The target is a cyanobacterial serine/threonine kinase, or possibly one domain of it, with the sequence: MSEVELSSAFGADYTLLRDLLAAGKWKEADDETRLVMLKVADRESIGWLNEDSIKELPCTDLRTIDQLWVTYSQGRFGFSVQKRIYDEVGRDWETMGDRVGWRSGKKWLSLSSLTYNIDAPIGHLPGSGVWVTSLVWGLWSKSAENFYSRVEICKL

The starting design is a 68-residue minibinder with the sequence: QLSIRELAQRLIQLLVEYRNGDVSAESVLQLAYQVLAALDESGADNPEFREIRRFVREAMTLVREEQQ

This is the structural model for those sequences.
Amino acid sequence: MSEVELSSAFGADYTLLRDLLAAGKWKEADDETRLVMLKVADRESIGWLNEDSIKELPCTDLRTIDQLWVTYSQGRFGFSVQKRIYDEVGRDWETMGDRVGWRSGKKWLSLSSLTYNIDAPIGHLPGSGVWVTSLVWGLWSKSAENFYSRVEICKL
Amino acid sequence: QLSIRELAQRLIQLLVEYRNGDVSAESVLQLAYQVLAALDESGADNPEFREIRRFVREAMTLVREEQQ
């Protein structure tokens, strides 16, 4: 298994996220992803990202997070995987939710109702990491467009 | 007693629960009004509070539109 380099533009420590992913603690890894994204955006006290902070997310950190998820999920999870699916479905947010398993029966699943194991649909995780990329994650397609545009800019 | 930031953070969590079908639109709107009232009572006009107010109003608009 290739070793993932834990690089950060601002000195964030990714060892906890790596250890959680290596241990298969998917829910905890999703929570840690949310927290580290807020940390690298300097928005921990506020608790969400706005449009400007999404557009300024450091590419180094996004890449580190993505490579950890991709590596420890054997290619099934990660922002890069989600971006490819988002493009494949024509950037339709509801179809994206259906494809990655964030929706069931035309309803968005609660975070507690997501599937936190390796058998989840491709692209399913990180789930809660994406929700902090906007003031209202998962409710409005504009926030998803902003986030996945940043993923594309960073060439993930 | 929750600060304005803590109220806004709680609203974000409630919106996730609303989108997931776990709470009513009315519950979301009631908390949104509570955040706006706290902002008005503070009397402060700083960039962070303006961002929170904008967020709250956008959330209320989207929730109301979904109810129509």

The site combines a target loop bearing R43, S45, I46, W48 and N50 with a hydrophobic helical patch around V136, L139 and W140, and a further loop around W108. The binder meets it with helices 1 and 3. All structures and binding outcomes described here come from model predictions, not from measurement. Each candidate is compared with the parent sequence, the best design so far, and mutations always refer to the binder.

## Candidate 1: I12M

Here I12M is examined, and predicted binding is essentially unaffected by it. In helix 1, methionine packs against target W48 as isoleucine does, so one hydrophobic side chain appears to stand in for the other. The parent sequence is kept.

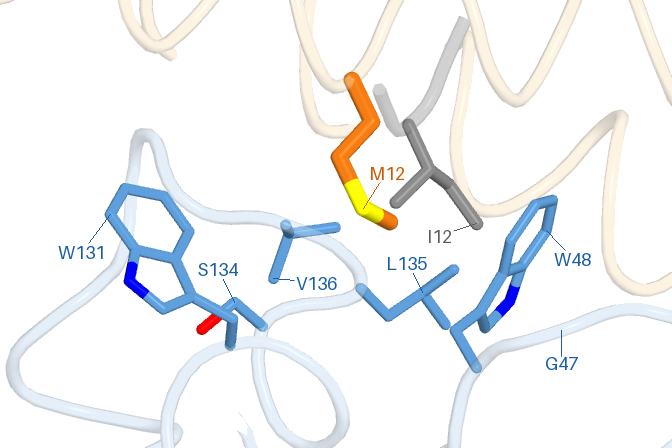
I12M near target W48 and V136, with the old side chain gray, the new one orange and target residues blue. Here and below, any dashes link polar atoms that lie close in one sampled model; only those that persist from model to model count as bonds in the text.

## Candidate 2: A8T and E51D

With A8T and E51D, the predicted affinity stays about where it was. The pose shifts, and position 8 in helix 1 loses contact with target W48. In helix 3, the shorter aspartate retains the salt bridge to target R43 and the hydrogen bond to N50, which may explain the tolerance. Neither mutation is adopted.

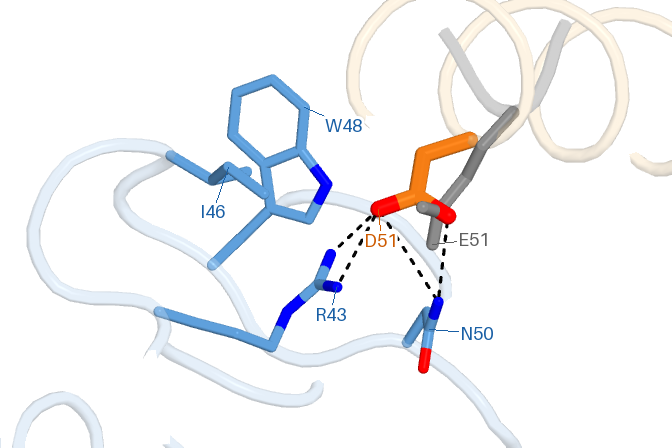
E51D with target R43, I46, W48 and N50.

## Candidate 3: I12A and L62R

The binder bearing I12A and L62R is expected to engage the target about as tightly as the parent sequence does. Alanine gives up target W48 and only grazes L135 and V136, while arginine in helix 3 still lies against W140, presumably through its aliphatic stem. The contacts do not explain why the lost packing costs so little. The parent sequence stands.

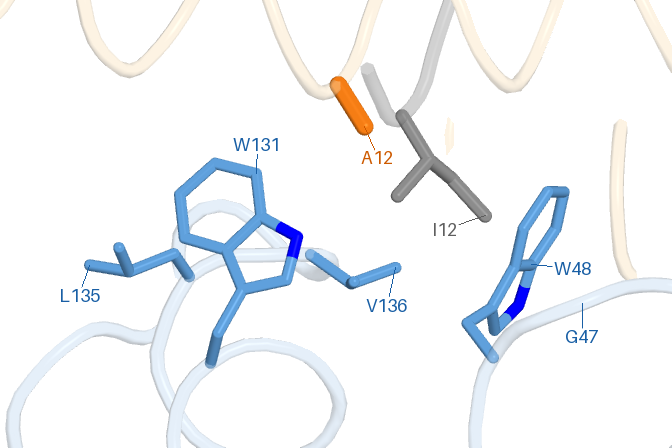
I12A with target W48, L135 and V136.

## Candidate 4: E58D and L62F

Per the model, E58D with L62F probably does not alter affinity. Neither acid at position 58 in helix 3 makes steady target contact. In a shifted pose, phenylalanine extends the packing of position 62 from target W140 to G138 and L139, but binder R19 leaves L139, perhaps offsetting the gain. Both mutations are set aside.

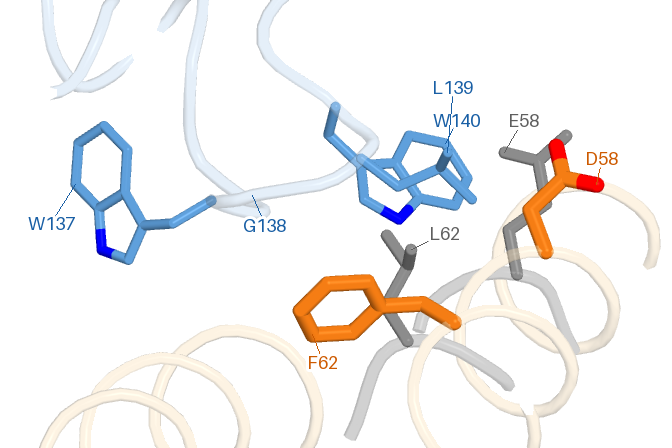
L62F and E58D with target residues W137 to W140.

## Candidate 5: E51T and I52K

The E51T and I52K variant is assessed next, and its predicted binding is weaker than that of the parent sequence. It cannot be placed reliably on the target. Threonine removes the charge that pairs with target R43, and lysine puts a charge where isoleucine in helix 3 packs against W48. Either could be responsible, and neither is kept.

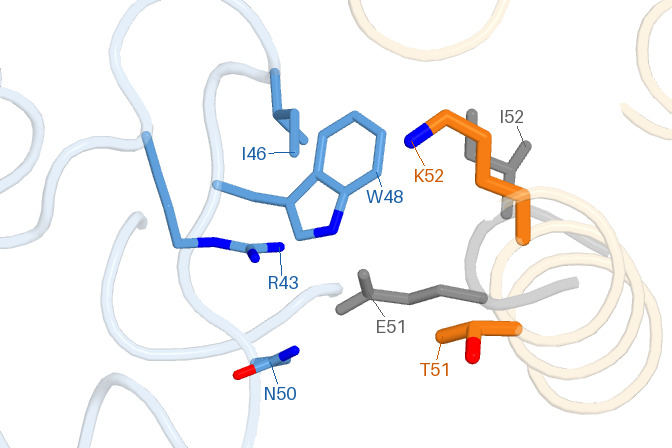
E51T and I52K laid onto the parent's pose, with target R43, I46, W48 and N50.

## Candidate 6: E48D

Taken on its own, E48D appears to favor predicted binding strongly. Glutamate at this helix 3 position only packs against target I46; aspartate keeps that contact and adds a hydrogen bond to S45. The pose shifts, bringing binder V16 onto target L139, R19 onto W140 and E51 onto I46. The shorter acid plausibly seats the binder more snugly against the loop. This candidate becomes the parent sequence.

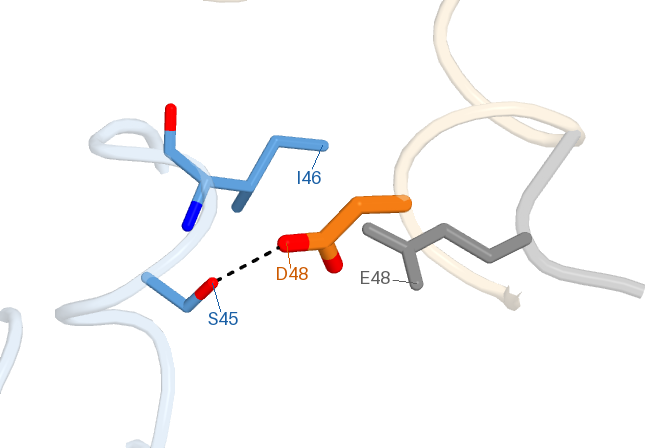
E48D with target S45 and I46.

## Candidate 7: N20R

N20R is examined here, and predicted binding is greatly diminished by it. Asparagine in helix 1 packs against target K107 and hydrogen-bonds to the W108 backbone. Arginine instead lies along W108 to S110, bonding to S110, while binder L15 and V16 lose target V136 and L139. The long side chain may draw the helix off the hydrophobic patch. N20 is retained.

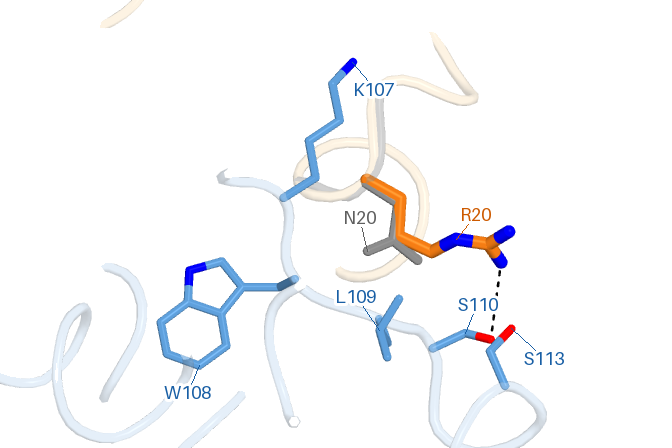
N20R with target K107 to S110, the parent binder being laid onto the new pose.

## Candidate 8: I12M and L62Y

With I12M and L62Y, the computed affinity falls. Position 12 keeps target W48 but trades V136 for W137. Tyrosine leaves the target tryptophans W137 and W140, which leucine covers, for L139, and binder L15 loses V136 and W140. Poorer coverage of the helical patch is a likely cause, though the two effects cannot be separated. The pair is dropped.

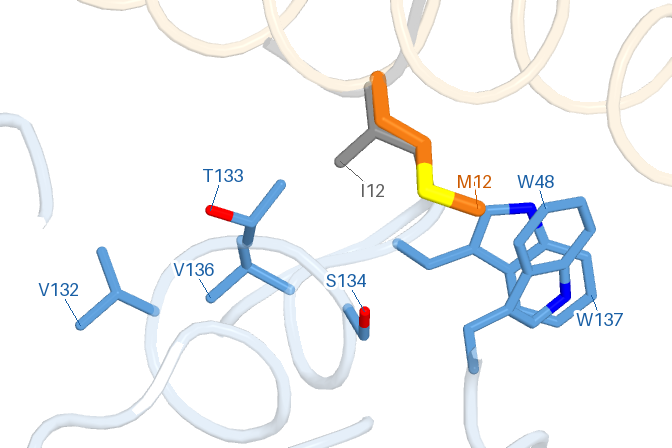
I12M with target W48, V136 and W137.

## Candidate 9: E51Q

The binder bearing E51Q is predicted to engage the target far less tightly than the parent sequence does, and no dependable pose emerges. Glutamate forms a salt bridge with target R43 and hydrogen bonds with W48 and N50. Glutamine is similar in size but neutral, so the carboxylate seems to be what matters, in keeping with the earlier tolerance of aspartate. E51 stays.

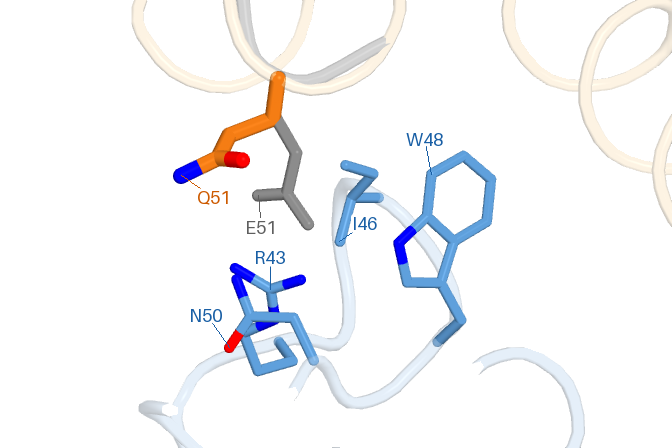
E51Q laid onto the parent's pose, with target R43, W48 and N50.

## Candidate 10: Q9V

According to the model, Q9V probably lowers affinity. Glutamine in helix 1 packs against target W48 and hydrogen-bonds to the G47 backbone. Valine cannot form that bond and only brushes W48, suggesting that this position needs reach and a polar tip. Q9 is kept.

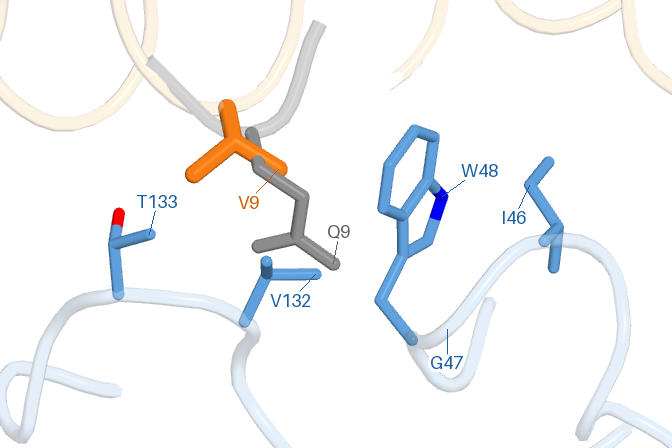
Q9V with target I46, G47 and W48.

## Candidate 11: I12P and E51I

For the I12P and E51I variant, modelled binding is far weaker than that of the parent sequence, with no credible placement on the target. Proline is likely to distort helix 1 where it meets target W48 and V136, and isoleucine cannot pair with R43. Either might suffice, and both are discarded.

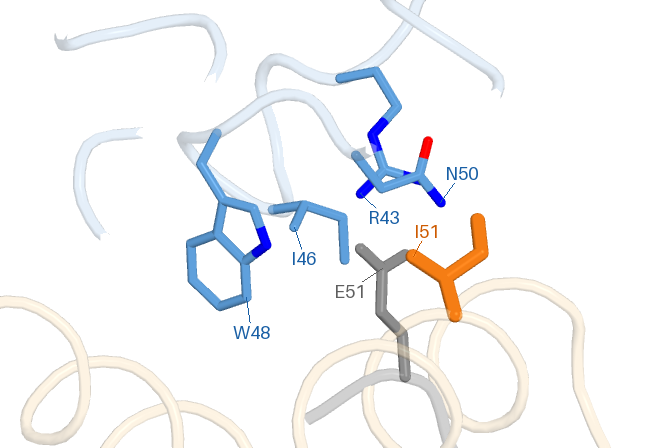
E51I with target R43, I46, W48 and N50.

## Candidate 12: N20H and I52T

Taken together, N20H and I52T appear to disfavor predicted binding strongly. The pose is too uncertain for new contacts to be read. Histidine may fit poorly where asparagine bonds to the target W108 backbone, and threonine offers less hydrophobic surface to I46 and W48. The parent sequence is unchanged.

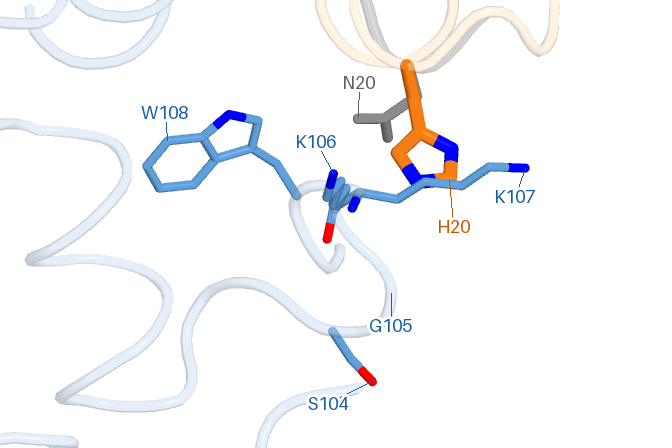
N20H laid onto the parent's pose, with target K106, K107 and W108.

## Candidate 13: L15I and I52M

Here L15I and I52M are examined, and predicted binding is sharply reduced by them. Leucine in helix 1 packs against target V136 and W140, whereas isoleucine, branched nearer the backbone, makes no lasting contact. Methionine preserves the packing on target I46 and W48. This points toward position 15 without isolating it, and neither mutation is retained.

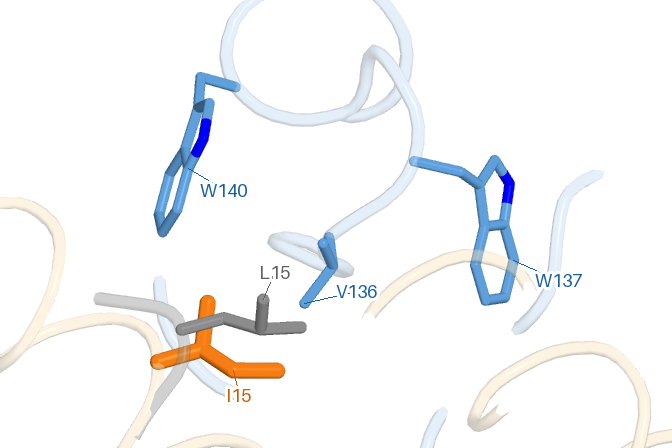
L15I with target V136, W137 and W140.

## Candidate 14: A8L

With A8L, the expected affinity falls steeply. Leucine touches target W48 as alanine does, but binder Q9 and I12 lose that ring, and R19 loses target W140. The extra bulk probably props helix 1 away from the surface, a problem the smaller threonine might have avoided. A8 remains.

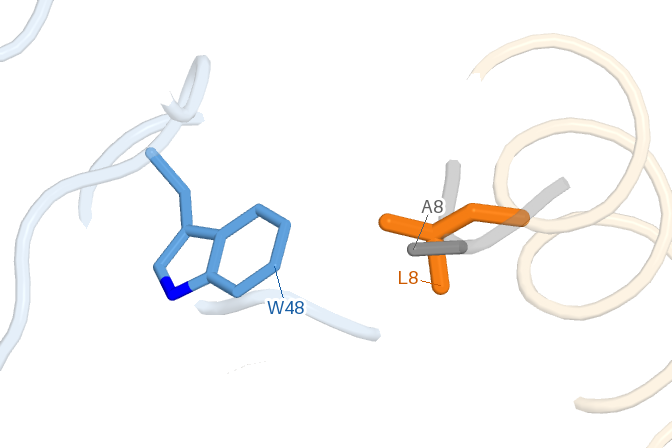
A8L with target W48.

## Candidate 15: I12M and R19K

The binder bearing I12M and R19K is predicted to engage the target more tightly than the parent sequence does. Methionine keeps target W48 and V136 and also reaches V130 and W131. Lysine in helix 1 still packs against target L139 and W140; it loses arginine's salt bridge to E94 and hydrogen bond to the L139 backbone, but also its closeness to the like charge of K142. Binder F55 gains target W48 and T133, and A59 gains W137.

Broader hydrophobic packing may outweigh the lost polar bonds. I12M alone was neutral in the starting design and R19K is never tested alone, so neither can take sole credit. Both enter the parent sequence.

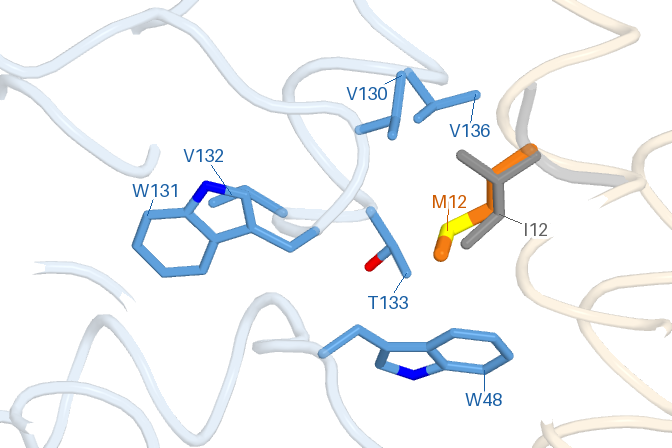
I12M with target W48, V130, W131 and V136.

## Candidate 16: L36F

Per the model, L36F probably lowers affinity. Neither side chain at this helix 2 position makes steady target contact, yet binder R5 and Q9 lose hydrogen bonds to target S45 and I46, and F55 leaves W48. The effect seems indirect, perhaps through altered packing among the binder's helices. L36 is kept.

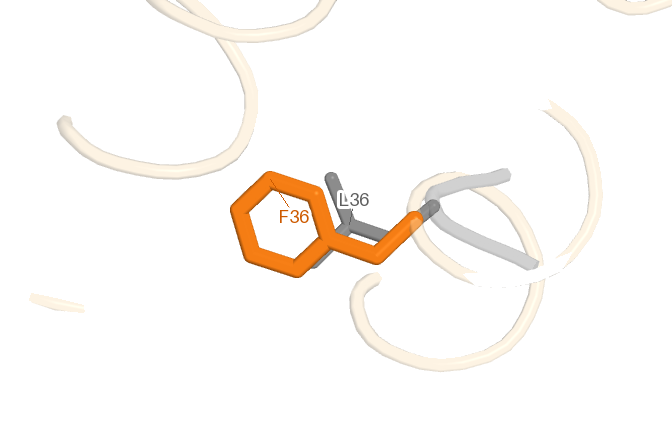
L36F, with no target residue close enough to be drawn.

## Candidate 17: M12F

The M12F variant is assessed here, and its computed binding is much weaker than that of the parent sequence. Phenylalanine keeps target V136 and touches L135 but abandons W48, V130 and W131, while binder L15, Y18 and K19 all lose target W140. A rigid ring apparently cannot fit where smaller or more flexible side chains do. M12 stays.

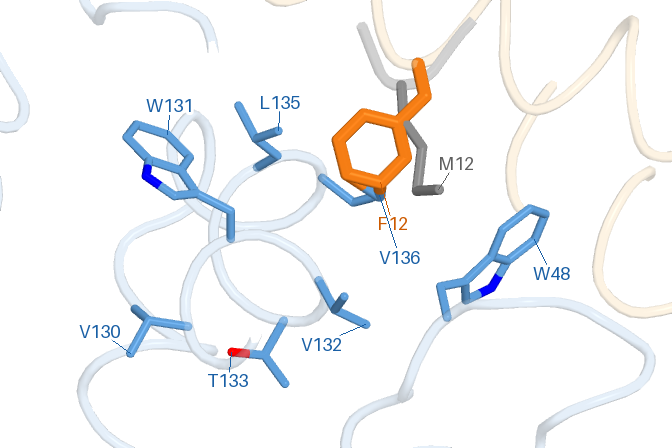
M12F with target W48, V130, W131, L135 and V136.

## Candidate 18: R54Q and L62Y

As a pair, R54Q and L62Y appear to disfavor predicted binding. Position 54 in helix 3 has no steady target contact before or after. Tyrosine retains target W140 but loses W137, and binder L15 and Y18 come off W140. Both candidates containing L62Y lose ground, which casts suspicion on tyrosine without proving the case. The pair is not adopted.

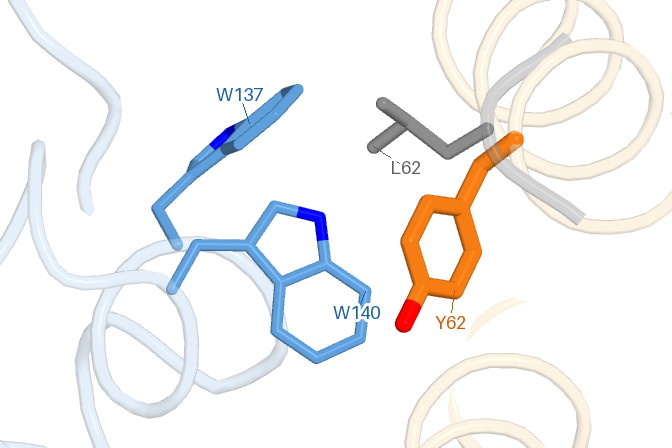
L62Y with target W137 and W140.

## Candidate 19: D48Y and F55Y

Here D48Y and F55Y are examined, and modelled binding is greatly diminished by them. Binder Y48 packs against target I46 and W48 but lacks aspartate's hydrogen bond to S45. Y55, also in helix 3, keeps target W137 but exchanges W48 and T133 for S134. The pose shifts and helix 1 loses contacts with the S45 loop, with either mutation a possible cause. The parent sequence stands.

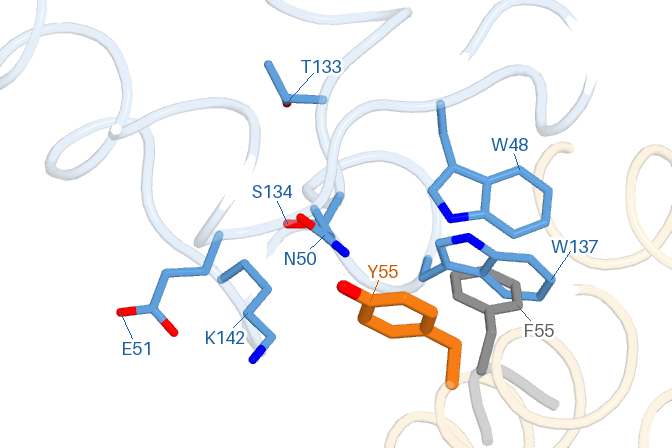
F55Y with target W48, T133, S134 and W137.

## The final design and its interface

The best design carries I12M, R19K and E48D. It has a confidently modelled interface and is predicted to bind far better than the starting design. Its sequence is: QLSIRELAQRLMQLLVEYKNGDVSAESVLQLAYQVLAALDESGADNPDFREIRRFVREAMTLVREEQQ

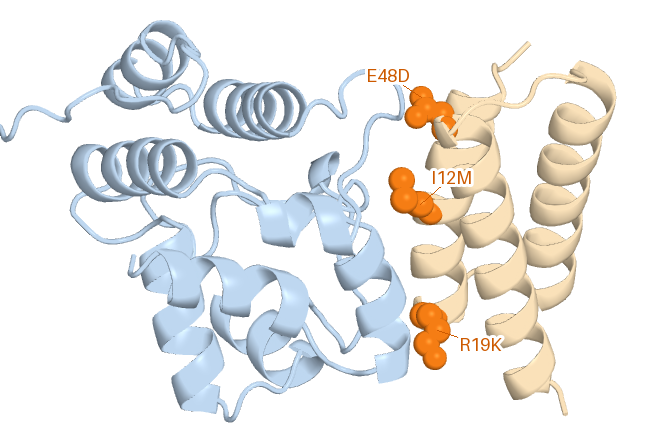
The final complex, with the target pale blue, the binder pale orange and the side chains that differ from the start as orange spheres.

The predictions favor polar anchors at the edges of the site. These are an acid at binder position 51 for target R43 and N50, a short acid at 48 for S45, glutamine at 9 for the neighboring loop backbone, and asparagine at 20 for the W108 backbone.

Between these anchors, they favor closely fitted hydrophobic side chains. Target W48 takes a small residue at binder position 8, a flexible methionine at 12, isoleucine at 52 and phenylalanine at 55. The patch from target V136 to W140 takes leucines at binder positions 15 and 62, along with the stem of K19. The support for positions 15, 19, 52, 55 and 62 comes only from paired mutations.

The changes most clearly disfavored are loss of the charge at 51, valine at 9, and bulk such as leucine at 8, phenylalanine at 12 or arginine at 20. Even enlarging position 36, away from the interface, is predicted to weaken binding.